User: Which surface does this minibinder cover on its target, a DUF1876 domain-containing protein?

Target: METKNWTIDIQITEDDTDSNTLARAVLTSPDGKRHESVGLARRNPSDRPVPQIGDELAAGRALMDLADKLIGEAAEDVAQFSGTAH

Starting binder: SEIDKYFAKLDELYEKLKKEFEASGGKSNSDEMLKLGREYRRVFAEAMALLQRLLENAESPEEQRRTINNMKRAIKAYQRMDRDFFAYFPVPR

Backbone model:
């Protein structure tokens, strides 16, 4: 059995002027390979501010985008392996 | 197939969201929009759980590839739904 540890760092930036929250997610594997994604959450400016909601949505959107990128790479790798195996 | 049922349900929920979104003049935070959004996310989670099980049990590279492509398809469908109907997130009252 082999165990590998991957780390995702999420940096959240709240923009007070535009009611925007930006989340930047960076996945680092032990071999130093990095995957990066961003997510944006925007509050209607007329609504009262609840920063936790923006944080959660921006982070969730960044993580969904990261998942898309990782699964896309897996699809490419499966196609490449199938081609080279024959 | 069982995964085809999930994609059909996601398509159905997308169309219900679209219909409600248009009827409300583009409101993301009506009770019906929030209800439909929650249902979409629930069905999406179930579809991904099924795809994970199918990948664990895949017996050929073709089956693996098909399953992984369906995972990407499901994620893209979710992202489209979120972008189209929830660009401005709802604020609790």
């Amino acid at each position: 059995m082999e165990t590998k540890n991957w780390t995702i760092d999420i940096q959240i930036t709240e923009d007070d002027t535009d009611s925007n929250t930006l989340a930047r997610a960076v996945l680092t594997s032990p071999d130093g390979k990095r995957h990066e994604s961003v997510g944006l959450a925007r509050r209607n400016p007329s609504d009262r501010p609840v920063p936790q909601i923006g944080d959660e949505l921006a982070a969730g959107r960044a993580l969904m985008d990261l998942a898309d990128k990782l699964i896309g790479e897996a699809a490419e790798d499966v196609a490449q392996f199938s081609g080279t195996a024959h | 197939s069982e995964i085809d049922k999930y994609f059909a349900k996601l398509d159905e929920l997308y169309e219900k969201l679209k219909k409600e979104f248009e009827a409300s003049g583009g409101k993301s935070n009506s009770d019906e929009m929030l209800k439909l959004g929650r249902e979409y996310r629930r069905v999406f989670a179930e579809a991904m759980a099924l795809l994970q099980r199918l990948l664990e049990n895949a017996e050929s590279p073709e089956e693996q590839r098909r399953t992984i492509n369906n995972m990407k398809r499901a994620i893209k469908a979710y992202q489209r739904m979120d972008r189209d109907f929830f660009a401005y997130f709802p604020v609790p009252r």

Expert: It covers a helical face with both charged and nonpolar side chains, plus a neighbouring strand and loop. All structures and binding outcomes here are computed, not measured. Each design mutates the parent, meaning the best binder so far.

User: Is I75K/Y88H neutral for binding?

Expert: No, it is predicted to be detrimental, so the starting binder remains the parent. Binder Ile75 in helix 3 becomes charged, and loop residue Tyr88 gets a smaller ring. Neither complex is modelled reliably, so contacts cannot explain the result.

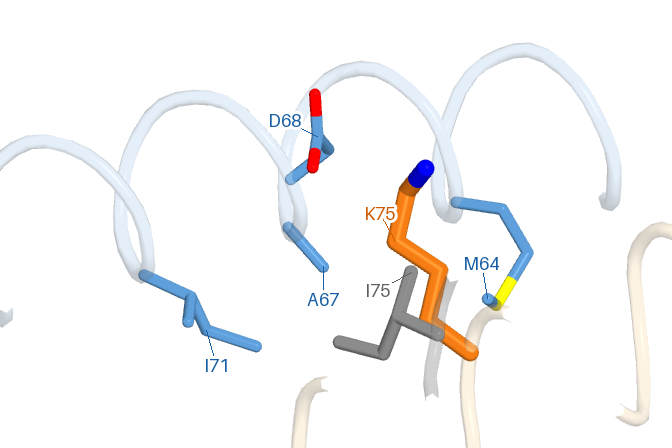
I75K near target Met64, Asp68 and Ile71, with the old side chain gray, the new one orange and target residues blue. These views use one predicted model apiece and draw its polar contacts as dashes; the discussion ignores those that don't recur across predictions.

User: Does K72R/K76H reduce the binder's hold?

Expert: No, the predicted hold becomes firmer, and this becomes the parent. Helix 3 now has a defined placement. Binder Arg72 forms a salt bridge with target Asp68 and rests against Ile71 and Gly72, while binder His76 hydrogen-bonds to the same aspartate. Both suit an acidic partner, though their contributions cannot be separated.

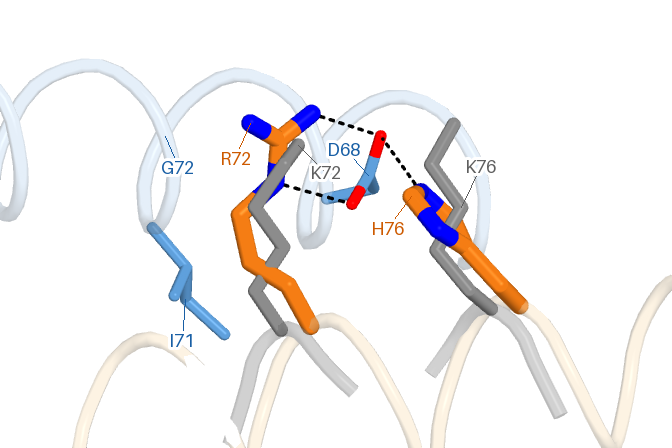
K72R/K76H with target Asp68, Ile71 and Gly72.

User: How does Q79L/A87Y stack up against the parent?

Expert: Behind it in predicted binding, so it is dropped. In the parent, Gln79 in helix 3 lies against target Met64, and the binder's loop residue Ala87 grazes target Arg42 and Arg61. The variant cannot be placed reliably, leaving the cause unclear.

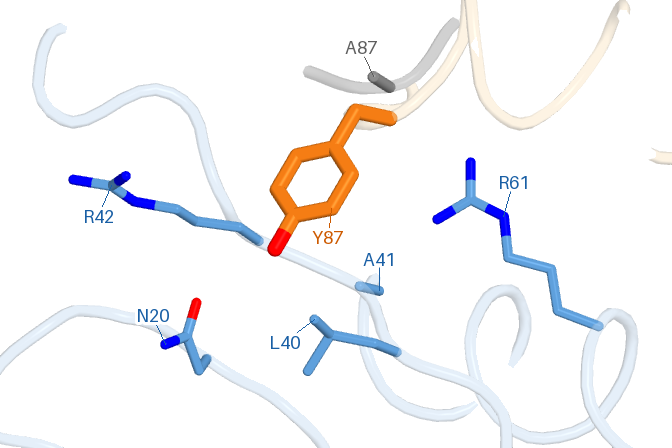
A87Y near target Leu40, Arg42 and Arg61.

User: Is R65L/F89Y predicted to strengthen or weaken binding?

Expert: To strengthen it, and both mutations carry forward. In helix 3, Leu65 trades arginine's contacts with target Val78 and Ser82 for nonpolar packing against Ala75. In the binder's loop, Tyr89 keeps phenylalanine's backbone hydrogen bond with target Arg42 and its contacts with Ile53 and Leu57, while also fitting against Ala41, Arg42, Arg43 and Gly54. Either mutation could supply the gain.

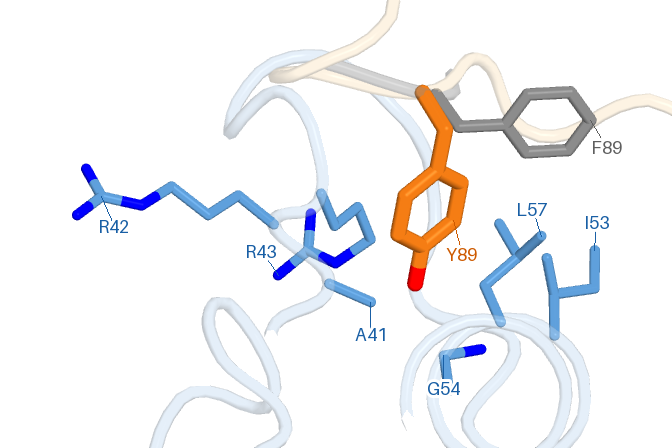
F89Y among target Ala41, Arg42, Arg43, Ile53, Gly54 and Leu57.

User: Is Y89R a neutral change?

Expert: No, it is predicted to hurt, and tyrosine stays. Binder Arg89 only skims target Asn44, Asp47 and Ile53, losing the ring's packing and the backbone bond to Arg42. Binder Phe44 also leaves target Met64. A flexible, charged chain seems a poor substitute for a ring in this partly nonpolar site.

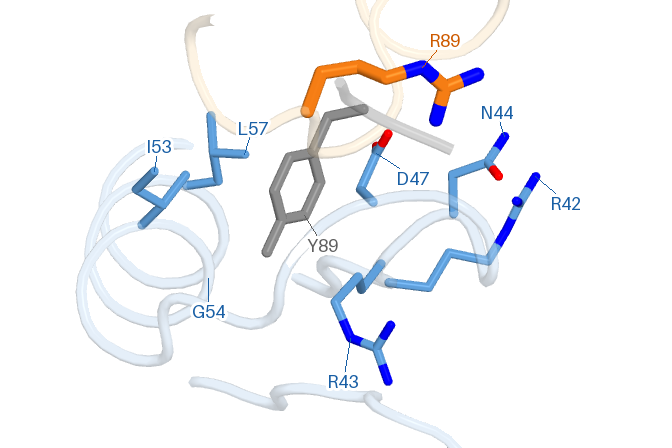
Y89R near target Arg42, Asn44, Asp47 and Ile53.

User: Does Y78E/A87L/P92L loosen the hold?

Expert: Yes, the predicted hold is reduced, so the parent stands. Tyr78 in binder helix 3 leans on target Met64, which glutamate scarcely reaches. Binder loop positions 87 and 92 make only glancing contacts before and after. Lost packing against methionine is a plausible cause, but it is not isolated.

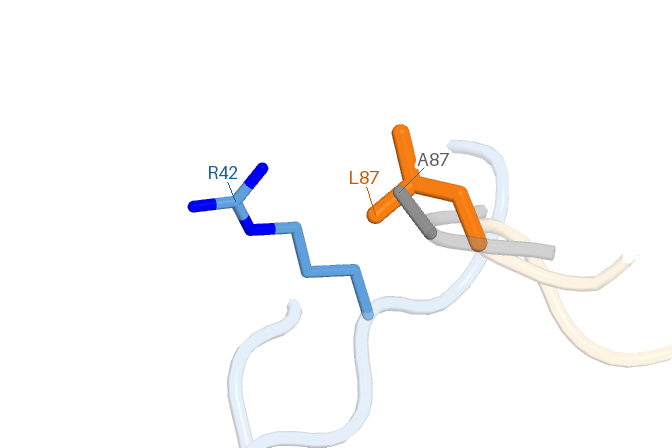
A87L beside target Arg42.

User: How does Y88V compare with the parent?

Expert: It comes out ahead in predicted binding and becomes the parent. Binder Tyr88 lies against target Arg42, whereas valine meets Asn44. New backbone hydrogen bonds join binder Tyr89 to target Asn44 and binder Val91 to target Asp47. Valine favors an extended backbone, which may help the loop settle alongside the target's strand.

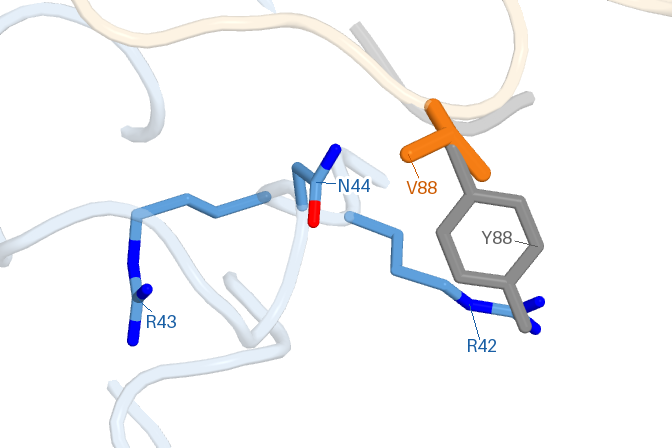
Y88V with target Arg42, Arg43 and Asn44.

User: Should I75F strengthen or weaken binding?

Expert: It is predicted to weaken it greatly and is dropped. Binder Ile75 sits against target Met64 and Asp68. Phenylalanine contacts target Met64, Ala67 and Ile71 instead, and binder Met71 loses its own contact with Ile71. The larger ring probably disturbs the fit between the helices.

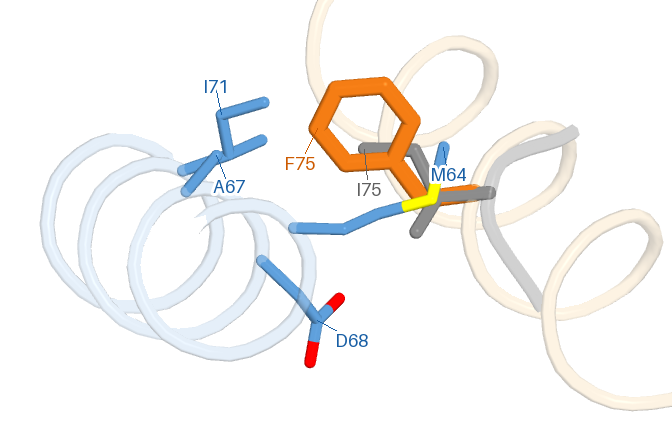
I75F among target Met64, Ala67, Asp68 and Ile71.

User: Is Q64L/R72N neutral?

Expert: Yes, about neutral in the predictions, so the parent stays. Along helix 3, binder Leu64 makes fuller contact with target Val78 than glutamine does. Binder Asn72 gives up the salt bridge to target Asp68 but hydrogen-bonds to its side chain and backbone. Gains and losses may cancel.

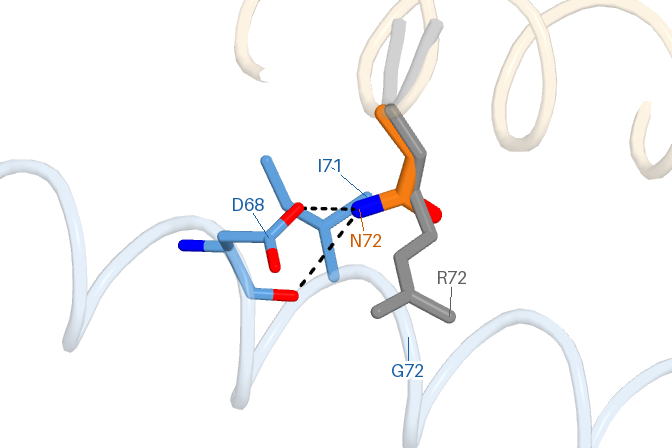
R72N with target Asp68, Ile71 and Gly72.

User: Does I75N reduce the hold?

Expert: Yes, the predicted hold falls sharply, and isoleucine stays. Asparagine loses the packing against target Met64 and Asp68 and merely brushes Ile71, which binder Met71 again stops touching. Together with the phenylalanine result, this suggests that binder position 75 needs both nonpolar character and a particular size.

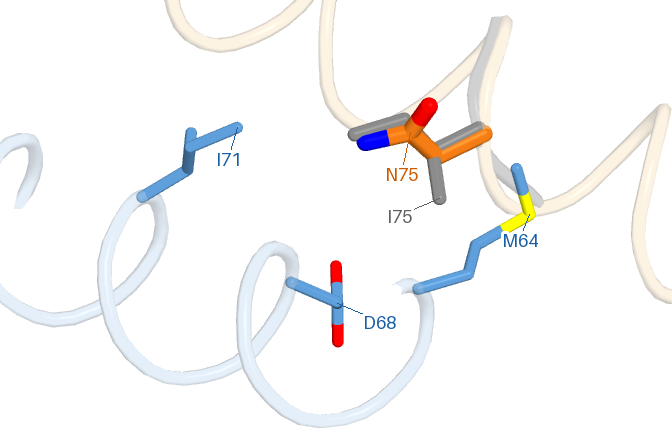
I75N near target Met64, Asp68 and Ile71.

User: Where does K5A/E56A/I68L stand against the parent?

Expert: Far ahead in predicted binding, and all three carry forward. Leu68 in helix 3 keeps isoleucine's contacts with target Ile71 and Ala75 and adds Ala74. Binder Arg72 also gains a hydrogen bond to the backbone of target Asp68. Leucine may fit this nonpolar patch better. Binder positions 5 and 56, in helices 1 and 2, have no steady target contact either way, but could contribute indirectly.

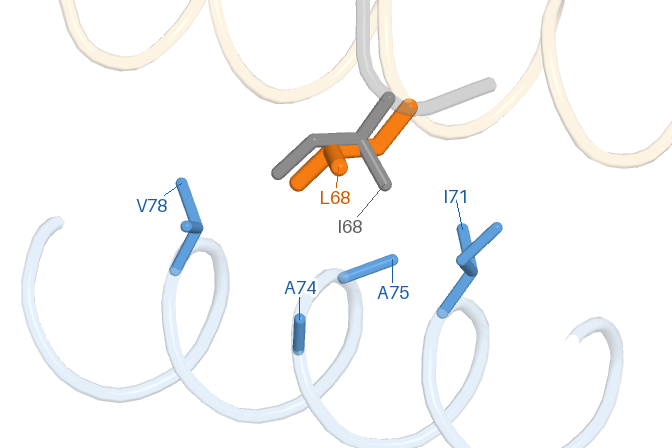
I68L with target Ile71, Ala74, Ala75 and Val78.

User: Is H76M/R93L expected to strengthen or weaken binding?

Expert: It is expected to weaken it, so neither is kept. Binder Met76 loses histidine's hydrogen bond and packing with target Asp68, and binder Arg72 loses its bond to that residue's backbone. The binder's terminal residue 93 only grazes target Arg48 in both forms, so the losses around Asp68 are the likelier cause.

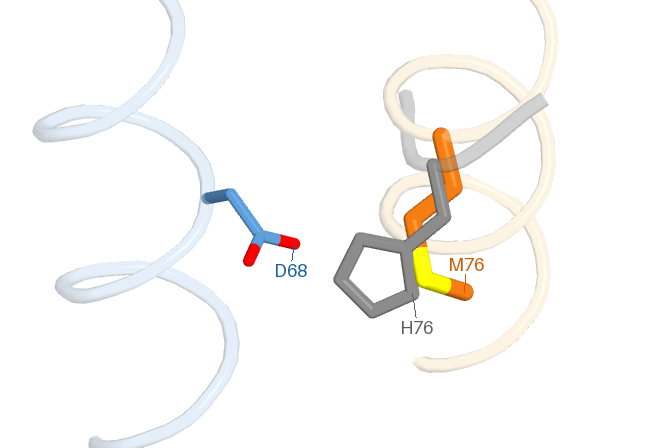
H76M beside target Asp68.

User: Is D82T/A87L neutral for binding?

Expert: No, it is computed to be detrimental and is dropped. In helix 3, Thr82 still touches target Arg61 but lacks aspartate's salt bridge. Binder Leu87 gains contact with target Leu40 and a backbone bond with Arg42, and binder Gln79 hydrogen-bonds to target Asp65. The lost charge pair may outweigh these additions.

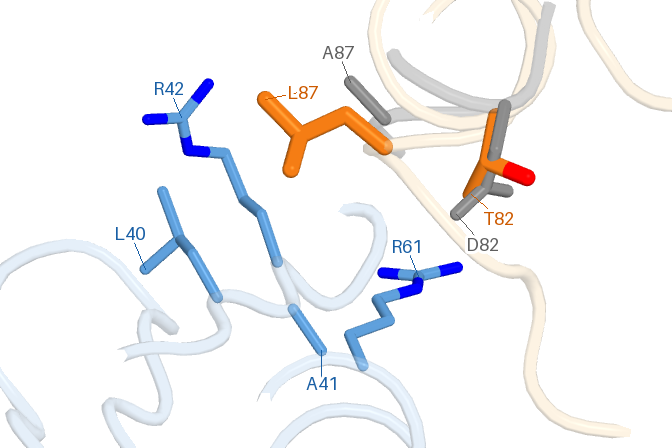
D82T/A87L with target Leu40, Ala41, Arg42 and Arg61.

User: Does R72W/A87L/V91S loosen the binder's grip?

Expert: Yes, the predicted grip is much weaker, and the parent stands. Tryptophan cannot form binder Arg72's salt bridge with target Asp68. Serine offers less nonpolar surface than the binder's loop residue Val91, which nestles among target Arg43, Asp47, Arg48 and Val50. With three mutations and no dependable model of the complex, the cause remains uncertain.

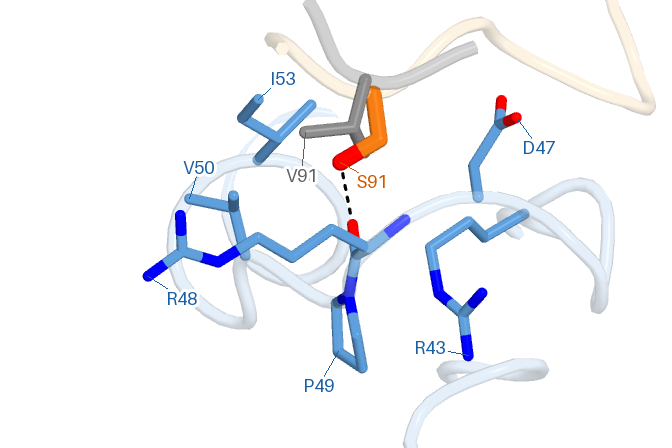
V91S near target Arg43, Asp47, Arg48 and Val50.

User: How does N69D/R93Q stack up?

Expert: Roughly level in predicted binding, so it is not adopted. Before and after, binder position 69 in helix 3 just brushes target Ala75, as position 93 does target Arg48. Binder Leu65 adds contacts with target Val78 and Ala79 without evident benefit.

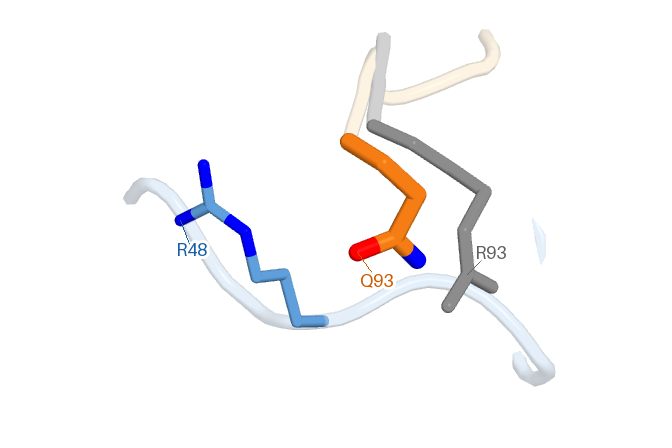
R93Q beside target Arg48.

User: Does N69S/F86Y strengthen or weaken binding?

Expert: Neither. Predicted binding stays about the same, and the parent remains. Binder Ser69 loses a marginal contact with target Ala75, while binder Leu65 again reaches target Val78 and Ala79. The binder's loop residue 86 hydrogen-bonds to target Arg61 through its backbone, which may explain why either ring serves.

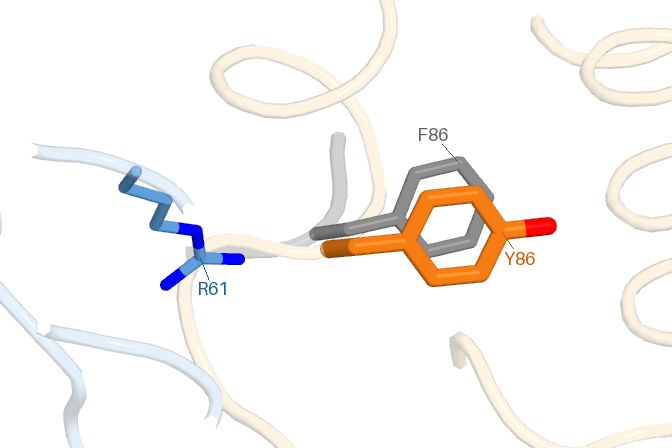
F86Y beside target Arg61.

User: Is A49G neutral?

Expert: Yes, it is predicted to be about neutral and is not kept. This position in binder helix 2 makes no lasting target contact as either alanine or glycine.

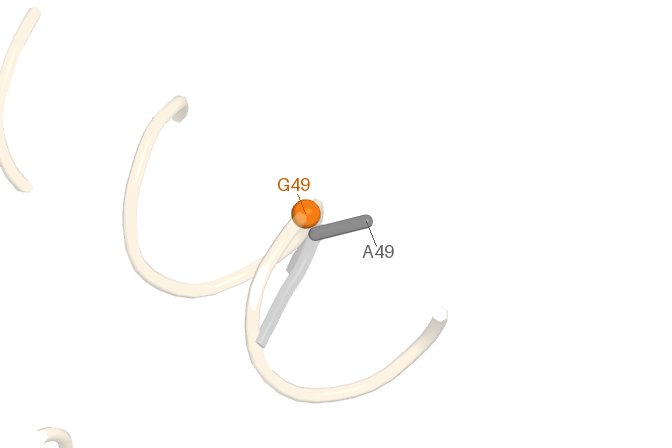
A49G, with no target residue close enough to draw.

User: Does Q79R/D82H/R93P reduce the hold?

Expert: Yes, the modelled hold is reduced, so the parent stays. Binder Arg79 keeps contact with target Met64 and adds a salt bridge to Asp65, but binder His82 replaces the salt bridge to target Arg61 with a hydrogen bond. Binder position 93 remains peripheral. Both designs lacking Asp82 fall behind, suggesting that its charge matters, though neither changes it alone.

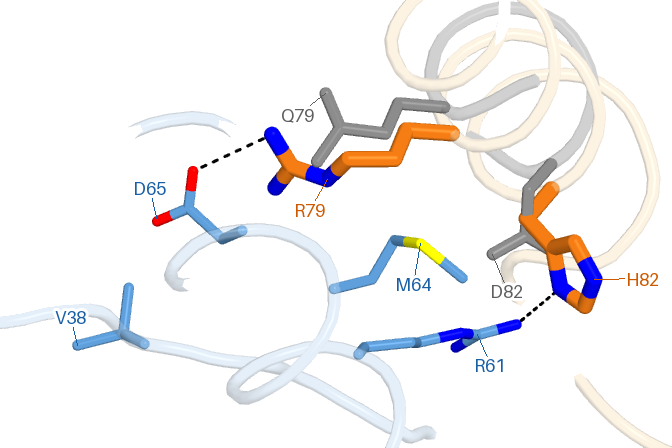
Q79R/D82H with target Arg61, Met64 and Asp65.

User: How does R93V compare with the parent?

Expert: Roughly level in predicted binding, so arginine stays. Target Arg48 loses its faint contact with binder residue 93, its packing with binder Val91 and its hydrogen bond to the backbone of binder Pro92. Those contacts appear to count for little.

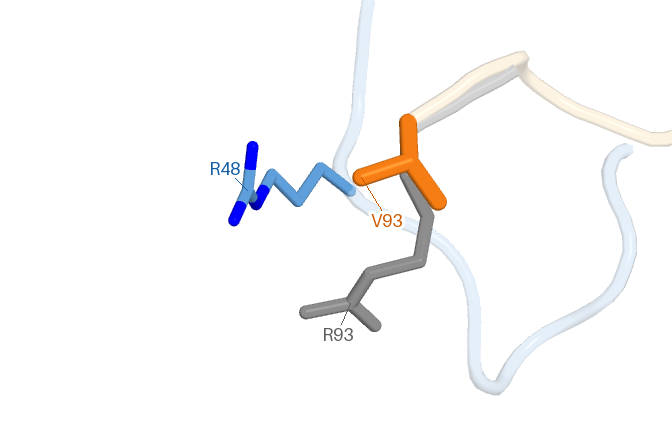
R93V near target Arg48.

User: Which design is best overall?

Expert: The one carrying K5A/E56A/R65L/I68L/K72R/K76H/Y88V/F89Y, whose predicted binding is far better than the starting binder's.

Its sequence: SEIDAYFAKLDELYEKLKKEFEASGGKSNSDEMLKLGREYRRVFAEAMALLQRLLANAESPEEQLRTLNNMRRAIHAYQRMDRDFFAVYPVPR

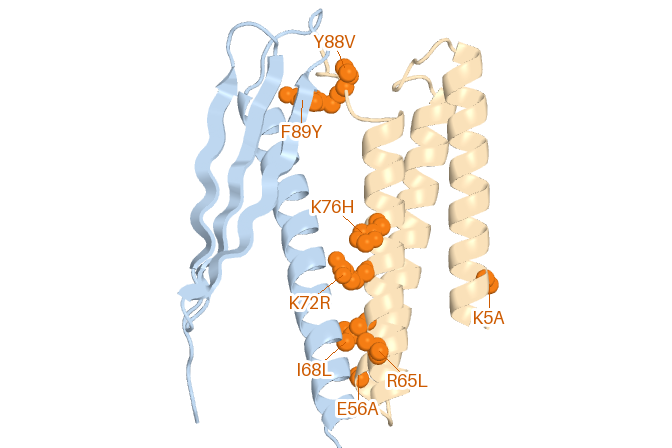
The final complex, with the target pale blue, the binder pale orange and side chains that differ from the start as orange spheres.

User: What does this target want from a binder?

Expert: The predictions favor a helix that combines close nonpolar packing with well-placed polar partners. Binder Leu65, Leu68 and Met71 cover the patch formed by target Ile71, Ala74 and Ala75, while binder Phe44, Ile75, Tyr78 and Gln79 surround target Met64. Target Asp68 suits hydrogen-bond donors such as binder Arg72 and His76, and target Arg61 suits the negative charge of binder Asp82.

In the binder's loop, they favor valine at 88, tyrosine at 89 and probably a compact nonpolar residue at 91, with backbone hydrogen bonds to target Arg42, Asn44 and Asp47. Binder positions 49, 69 and 93 appear tolerant.

The changes to avoid are a bulky ring or polar side chain at binder position 75 and arginine at 89. Less certainly, since these come with other mutations, the predictions disfavor giving up binder His76, Tyr78 or Asp82, even when new contacts appear elsewhere.